Designing an antibody Fv against a Nocardioides immunity protein

The target is a contact-dependent growth inhibition system immunity protein from Nocardioides, or possibly one domain of it: MERARSDMPPTPEKTPALCQFLGAYLHQDWPIEFDDEWAALDRFIEESAELASHLPIEIESALGEHHAESDLRAFLVAQGCNYVPDPDKGGYRGWLTEIARRVEATLARDNRS

The starting Fv, with each chain numbered sequentially: VH: QVQLQESGPGLVKPSETLSLTCAVSGYSIRSFVSLGWIRQPPGKGLEWIGSIYNSGRTHYNPSLKSRVTISVDTSKNQFSLKLSSVTAADTAVYYCAGEDDSPPGFGNWGQGTLVTVSS VL: QSVLTQPPSVSAAPGQKVTISCSGSSSNIGSFPVSWYQQLPGTAPKLLIYDDNKRPSGIPDRFSGSKSGTSATLGITGLQTGDEADYYCGTLDTSGNTVFGGGTKLEIK

Predicted structure:
């Protein structure tokens, strides 16, 4: 029992919003549940708006720590990501940047009401 | 009726800090997706300086980033630019601009203010 | 050196058609929507095209945009003397930075 050998609590995750989005919404069966990756993001924002609002800052931190696409892929797959971005459309870096942009737009719309 | 207006000194000495404020009227600055500063040296093209997002996240032009700070004062509905250690190469018209989500892109611009760096 | 490449100038007669190109890479135009800006002499830039090919309210349909791969194109038909301006393409890059083209001066002869 791997967990039973440690009395220390797990280190808090640096990217809890990414971890929840990737693991719970872009899981291994995500294409059955969602028409595309953006439908998955929209559902995450709808169901967990406060947590999702942290995505832009978490993404910026992740992009600053992982420069190569292979490093980004390894980091995101470890968080449970089963979506594979088109490498000809900016790969993981481009995809994460677009996630941040979409969340920022939602925050701006919420502040107009 | 969204309006953006730059203000600040038009003349700055070399090695000092260029400091500008953009006042926004007719719209809350919290409703923009991002707020940006763009400059244009006389007779030349547009150069993006940096942007600050609704989340507080900032991005700065890599060629300038060590010298740039962009900040927001929501209570005054204003945002600002500080560019440190200026030289004659920083002489330009400085624009503030706002990016909405519909449409995306910088849809709202100030009229621009010329800042001359002169010894 | 602008990240996005535009011709320095183009010219045409009133009533004619012109296109302005904007060339980038997979890390900018290939990944993100392109905007176009018109800058009339002595004025601030104005958003002309967004999302590659859409017009804000008030922009006439003789202005059009398109994108193919890592290149974008602004088209202007029925040229008028009031179209004489500098035109800039802009987009985001995969580092989250805004990038502009170097600008194209349109001269109406």
């Amino acid at each position: 029992m791997e967990r039973a050998r440690s009395d220390m609590p797990p280190t808090p995750e640096k990217t809890p919003a990414l971890c929840q989005f990737l693991g719970a919404y872009l899981h291994q069966d995500w294409p059955i549940e969602f028409d595309d990756e953006w439908a998955a993001l929209d559902r995450f924002i709808e169901e967990s708006a406060e947590l999702a609002s942290h995505l832009p800052i978490e993404i910026e931190s992740a992009l600053g720590e992982h420069h190569a696409e292979s490093d980004l892929r390894a980091f995101l797959v470890a968080q449970g990501c089963n979506y594979v971005p088109d490498p000809d459309k900016g790969g993981y870096r481009g995809w994460l940047t677009e996630i941040a942009r979409r969340v920022e737009a939602t925050l701006a719309r919420d502040n107009r009401s | 009726q969204v309006q953006l207006q730059e203000s600040g000194p038009g003349l700055v000495k070399p090695s000092e800090t260029l400091s500008l404020t953009c006042a926004v009227s007719g719209y809350s600055i919290r409703s923009f997706v991002s707020l940006g500063w763009i400059r244009q040296p006389p007779g030349k093209g547009l150069e993006w300086i940096g942007s600050i997002y609704n989340s507080g996240r900032t991005h700065y032009n890599p060629s300038l980033k060590s010298r740039v700070t962009i900040s927001v004062d929501t209570s005054k509905n204003q945002f600002s630019l500080k560019l440190s250690s200026v030289t004659a190469a920083d002489t330009a018209v400085y624009y503030c601009a706002g990016e909405d989500d519909s449409p995306p892109g910088f849809g709202n611009w100030g009229q621009g203010t010329l800042v001359t760096v002169s010894s | 050196q602008s990240v996005l490449t535009q011709p320095p100038s183009v010219s045409a007669a009133p009533g004619q058609k012109v296109t302005i190109s904007c060339s980038g890479s997979s890390s900018n135009i290939g990944s993100f929507p392109v905007s176009w800006y018109q800058q009339l002499p002595g004025t601030a830039p104005k958003l002309l095209i967004y999302d590659d090919n859409k017009r804000p309210s008030g922009i006439p349909d003789r202005f059009s945009g398109s994108k193919s791969g890592t290149s974008a194109t602004l088209g202007i038909t029925g040229l008028q003397t009031g179209d004489e301006a500098d035109y800039y393409c802009g987009t985001l890059d995969t580092s989250g930075n805004t990038v502009f083209g170097g600008g194209t001066k349109l001269e109406i002869k």

The structures and binding effects described here may be plausible, but they are computed predictions, not measurements.

Would light S31A with light T94I tighten or loosen the starting design's grip on the target? Tighten it greatly, the prediction says. In CDR-L1, Ala31 gives up serine's hydrogen bonds to the backbone of target Lys89 and Gly90. In CDR-L3, Ile94 keeps threonine's backbone hydrogen bond to target Thr97 and its contact with Arg93 and Gly94, and also reaches Gly90. Glycines leave exposed backbone that a larger nonpolar group can cover, which may explain the gain, though the mutations are not tested separately. This design becomes the incumbent, the best so far and the base for further mutations.

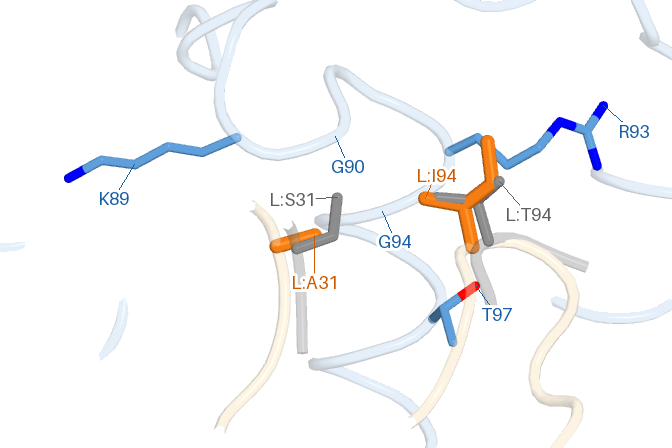
Light T94I and S31A near target Lys89, Gly90, Arg93, Gly94 and Thr97, with old side chains gray, new ones orange and target residues blue. Only one of the repeated predictions is pictured each time, with dashes for its possible hydrogen bonds; the description keeps to bonds found in a majority of the models.

Is complex formation favoured or disfavoured by heavy N54D? Neither; it is predicted to be about the same. Aspartate has nearly asparagine's shape and keeps this CDR-H2 position's hydrogen bond to target Asn111. The added charge brings no evident benefit, and the incumbent stays.

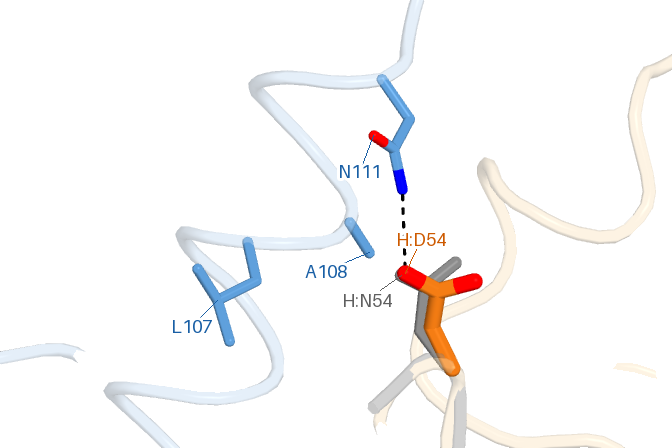
Heavy N54D beside target Leu107, Ala108 and Asn111.

Would you expect heavy S31Q to help this binder engage the target? No, predicted engagement seems unaffected. Like serine, glutamine at this CDR-H1 position rests against target Arg112 and hydrogen-bonds to it through the backbone. The longer side chain finds no new partner and is not kept.

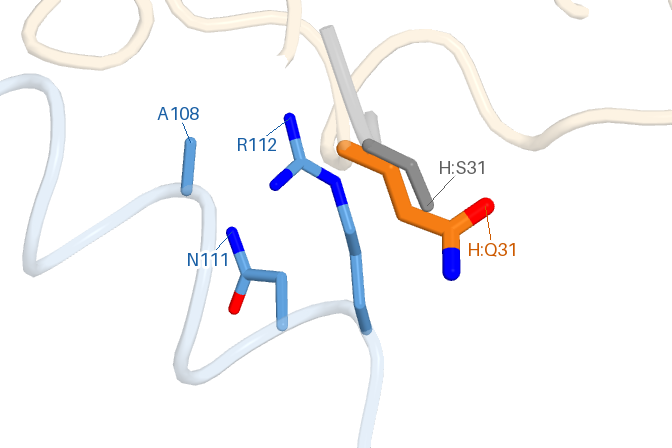
Heavy S31Q beside target Ala108, Asn111 and Arg112.

Would light I94A tighten or loosen the grip? Loosen it sharply, by prediction. Alanine retains the backbone bond to target Thr97 and still meets Arg93, but no longer covers Gly90 and Gly94. This lone change suggests that isoleucine's bulk matters, and Ile94 stays.

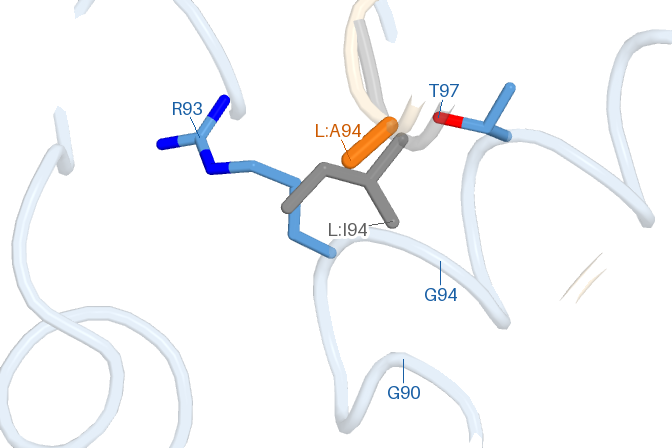
Light I94A facing target Gly90, Arg93, Gly94 and Thr97.

Is complex formation favoured or disfavoured by light S95N? Favoured, in the model. Ser95 in CDR-L3 has no lasting contact with the target, whereas asparagine hydrogen-bonds to target Arg93. Its amide reaches farther than a hydroxyl and suits an arginine donor, which probably accounts for the gain. Asn95 joins the incumbent.

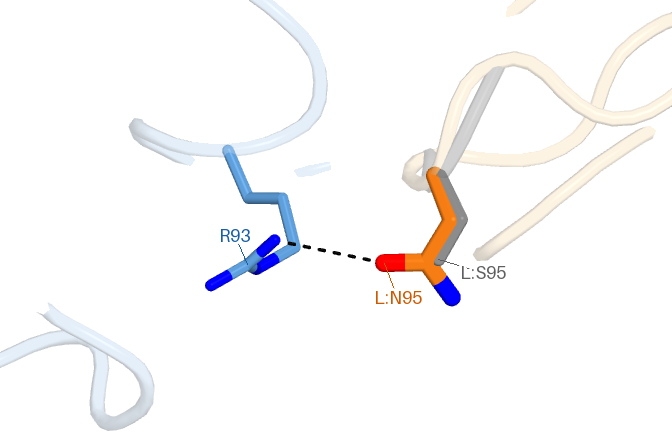
Light S95N next to target Arg93.

Would you expect heavy H59L to help engagement? Yes, it is predicted to help. Neither histidine nor leucine at this CDR-H2 position touches the target steadily, so the effect is presumably indirect. Nearby, heavy Tyr53 gains a hydrogen bond to target Arg101, and heavy Asn54 trades its bond with Asn111 for one to the backbone of Glu104, although heavy Ser55 loses a backbone bond to that glutamate. The loop may simply sit better. Leu59 is carried forward.

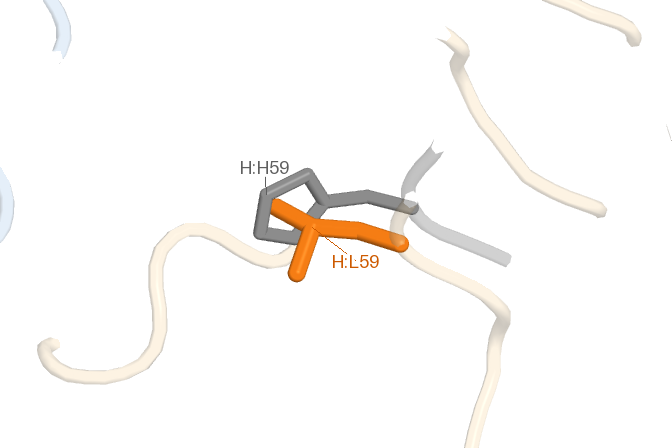
Heavy H59L, with no target residue close enough to be drawn.

Would heavy D100W tighten or loosen the grip? The model says loosen it. Asp100 in CDR-H3 forms a salt bridge with target Arg112. Tryptophan lies against that arginine but cannot balance its charge, and heavy Tyr27 loses its hydrogen bond to it too. Aromatic bulk seems a poor substitute for the acid, so Asp100 remains.

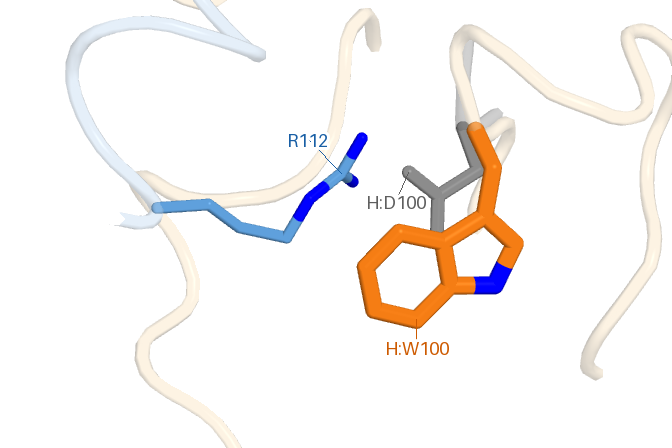
Heavy D100W against target Arg112.

Is complex formation favoured or disfavoured by light G96F? Strongly disfavoured, as computed. Gly96 in CDR-L3 only grazes target Thr97, and with phenylalanine the binder cannot be placed reliably. The ring may not fit, or the loop may need glycine's flexibility, but no contact settles the matter. Glycine is retained.

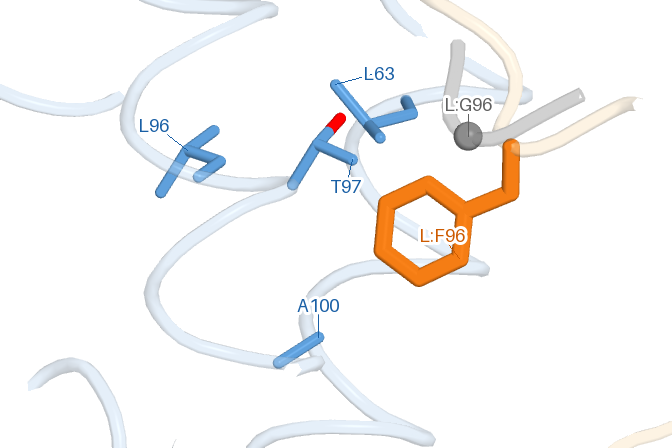
Light G96F near target Leu63, Leu96, Thr97 and Ala100.

Would you expect heavy N54G with light F32N to help engagement? No, the pair is predicted to hinder it severely. Heavy Asn54 bonds to the backbone of target Glu104 and touches Leu107, while light Phe32 in CDR-L1 spreads across target Gly94, Thr97 and Glu98. Neither smaller replacement holds any steady contact. Either loss could dominate, and both mutations are dropped.

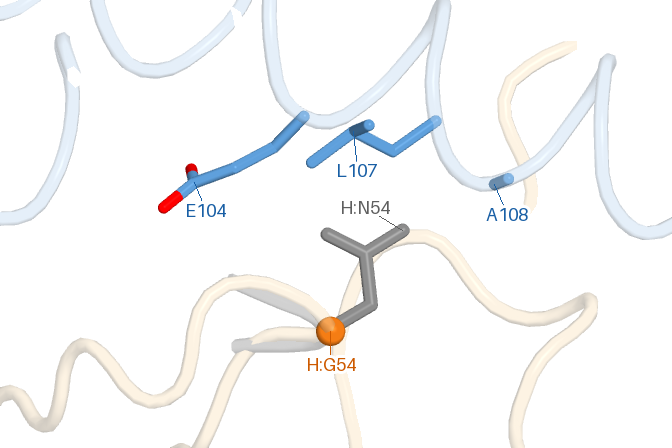
Heavy N54G near target Glu104, Leu107 and Ala108.

Would heavy R30N with heavy G56A tighten or loosen the grip? Loosen it a great deal, according to the model. Asn30 in CDR-H1 preserves arginine's backbone bond and contact with target Asn111, while Ala56 in CDR-H2 loses only glycine's faint touch on target Ile57. Those changes explain little. However, heavy Tyr53 and Asn54 let go of target Arg101 and Glu104, suggesting a shifted loop. The incumbent stands.

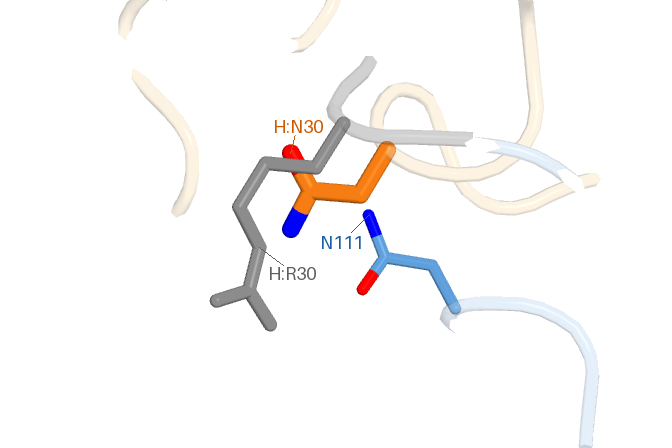
Heavy R30N beside target Asn111.

Is complex formation favoured or disfavoured by heavy S55G with light S26A? Disfavoured, by prediction. Heavy Ser55 in CDR-H2 touches target Pro56 and hydrogen-bonds to Glu104, and glycine does neither. Light position 26 in CDR-L1 just skims target Asp88, Lys89 and Gly90 with either side chain. The missing heavy-chain hydroxyl is thus the likelier cause, though it is not isolated. Neither mutation is kept.

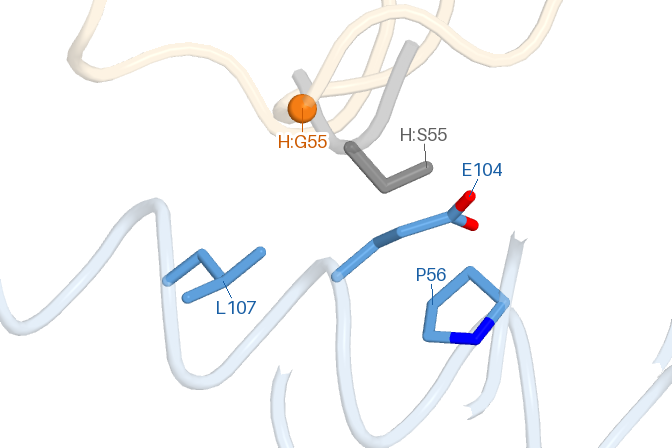
Heavy S55G near target Pro56, Glu104 and Leu107.

Would you expect heavy Y53R to help engagement? No, modelled engagement is about unchanged. Tyr53 in CDR-H2 hydrogen-bonds to target Arg101 and leans on Glu104. Arginine makes a salt bridge with Glu104 but brings positive charge close to Arg101. Attraction and repulsion plausibly cancel, and tyrosine stays.

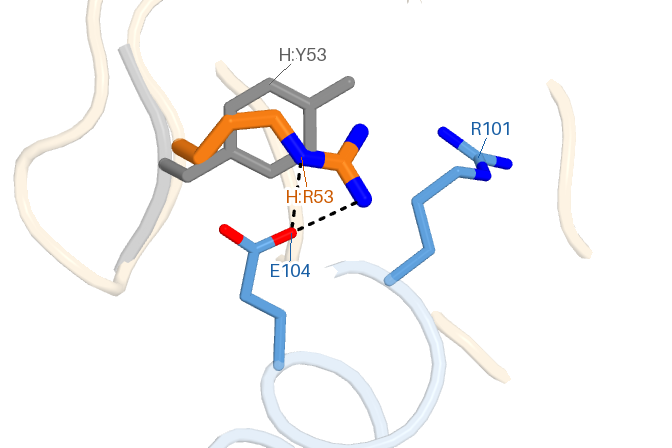
Heavy Y53R alongside target Arg101 and Glu104.

Would heavy G56S tighten or loosen the grip? It is expected to loosen it. Serine loses the slight contact with target Ile57, and, as in the design with Ala56, heavy Tyr53 and Asn54 release target Arg101 and Glu104. Glycine allows backbone angles that other residues resist, so this turn may depend on it. Gly56 remains.

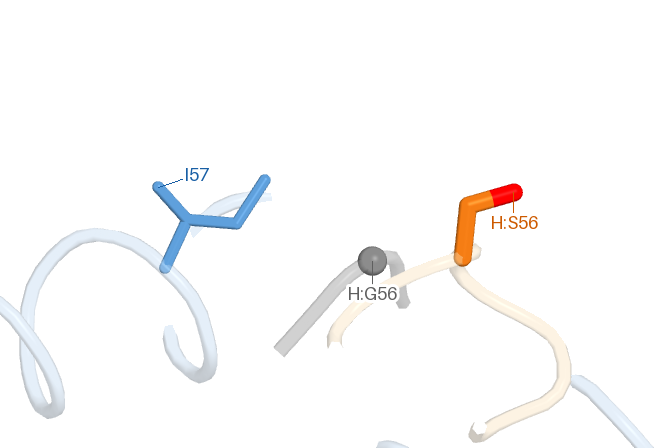
Heavy G56S near target Ile57.

Is complex formation favoured or disfavoured by heavy V33T with light L92V? The prediction is that it is disfavoured. Heavy position 33 in CDR-H1 still meets target Glu104 and Ala105, and light position 92 in CDR-L3 still meets Arg101, so the contacts do not explain the decline. Added polarity at the first site or shorter reach at the second might be responsible. The incumbent holds.

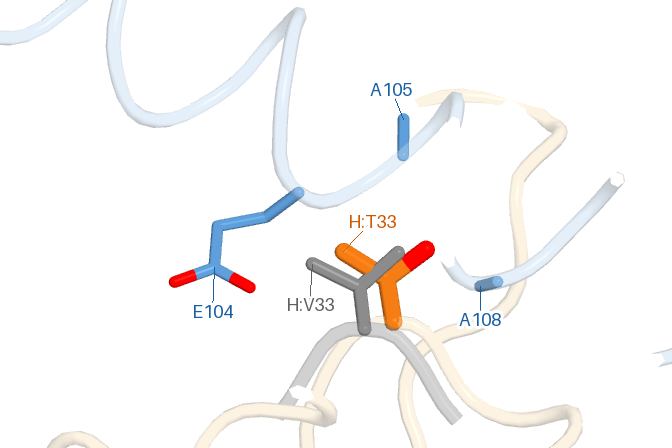
Heavy V33T facing target Glu104, Ala105 and Ala108.

Would you expect heavy R30K with light I94P to help engagement? No, the model has them hindering it badly. Heavy Lys30 keeps arginine's charge but loses the backbone bond to target Asn111. Light Pro94, like Ala94, keeps Arg93 and Thr97 on the target while uncovering Gly90 and Gly94. That resemblance points toward the proline, but lysine may contribute, and both are discarded.

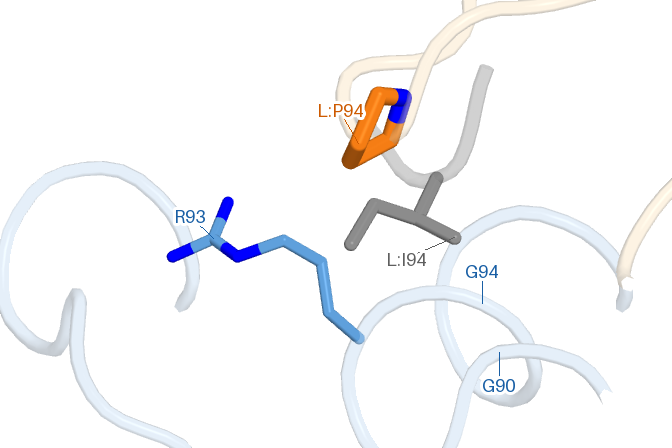
Light I94P facing target Gly90, Arg93 and Gly94.

Would heavy Y27R tighten or loosen the grip? Loosen it, as modelled. Tyr27 in CDR-H1 lies against target Arg112 and hydrogen-bonds to it. Arginine forfeits both interactions and sets like charges side by side, with no new salt bridge to compensate as there is at heavy position 53. Tyrosine is kept.

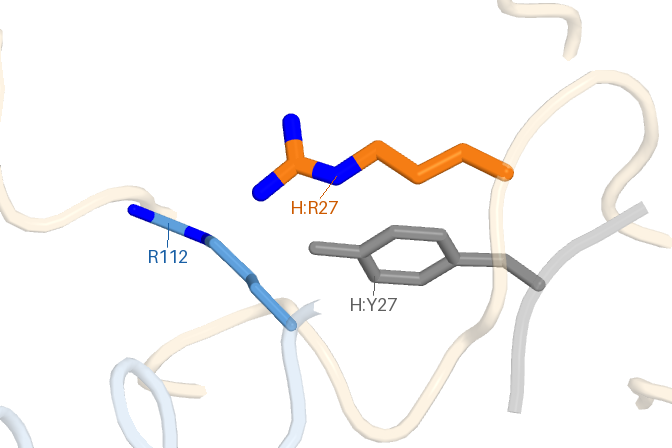
Heavy Y27R beside target Arg112.

Is complex formation favoured or disfavoured by heavy R30G with heavy S31G? Disfavoured, the computation suggests. Gly30 loses the backbone bond to target Asn111 and scarcely reaches it. Gly31 keeps its backbone bond to target Arg112 but no longer nestles against it. Lost surface and a floppier CDR-H1 could each play a part, and the pair is not adopted.

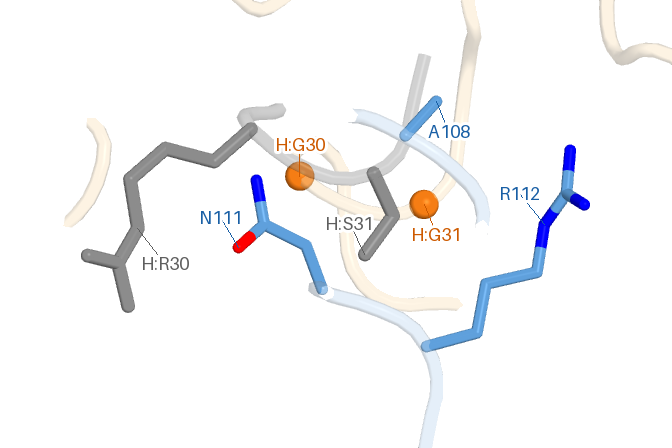
Heavy R30G and S31G near target Ala108, Asn111 and Arg112.

The best design overall carries light S31A, T94I and S95N together with heavy H59L, and is predicted to bind far better than the start: VH: QVQLQESGPGLVKPSETLSLTCAVSGYSIRSFVSLGWIRQPPGKGLEWIGSIYNSGRTLYNPSLKSRVTISVDTSKNQFSLKLSSVTAADTAVYYCAGEDDSPPGFGNWGQGTLVTVSS VL: QSVLTQPPSVSAAPGQKVTISCSGSSSNIGAFPVSWYQQLPGTAPKLLIYDDNKRPSGIPDRFSGSKSGTSATLGITGLQTGDEADYYCGTLDINGNTVFGGGTKLEIK

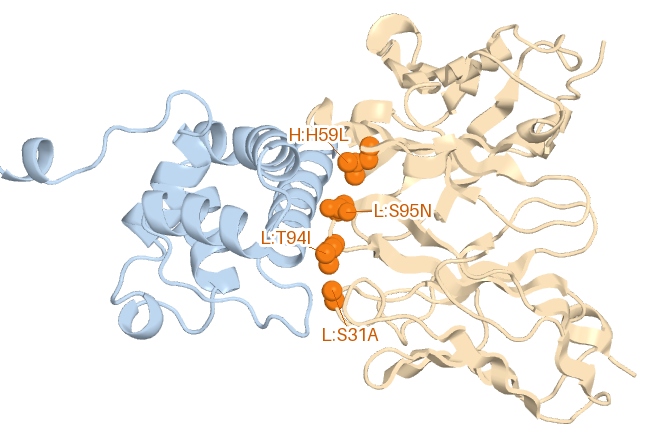
The whole final complex, with the target pale blue, the binder pale orange and the side chains that differ from the start as orange spheres.

For this mostly helical target surface, the predictions favour a bulky nonpolar residue at light 94, covering target Gly90 and Gly94, and a hydrogen-bonding amide at light 95 for Arg93. Light Phe32 extends the nonpolar cover to target Thr97 and Glu98, though it is changed only as part of a pair.

The target's arginines are met by acids and tyrosines. Heavy Asp100 and Tyr27 hold Arg112, while the untested heavy Asp101 bridges to Arg109 and Arg112, and the untested heavy Glu99 to Arg101. Around target Glu104, the models keep small polar residues at heavy 54 and 55 and the salt bridge from heavy Arg57, and they prefer leucine to histidine at heavy 59, away from direct contact. Heavy S31Q, N54D and Y53R appear tolerated but bring no gain.

The predictions argue against shrinking light 94, removing the acid at heavy 100, placing positive charge beside target Arg112, or replacing the glycines at heavy 56 and light 96, which scarcely touch the target yet appear to matter to their loops.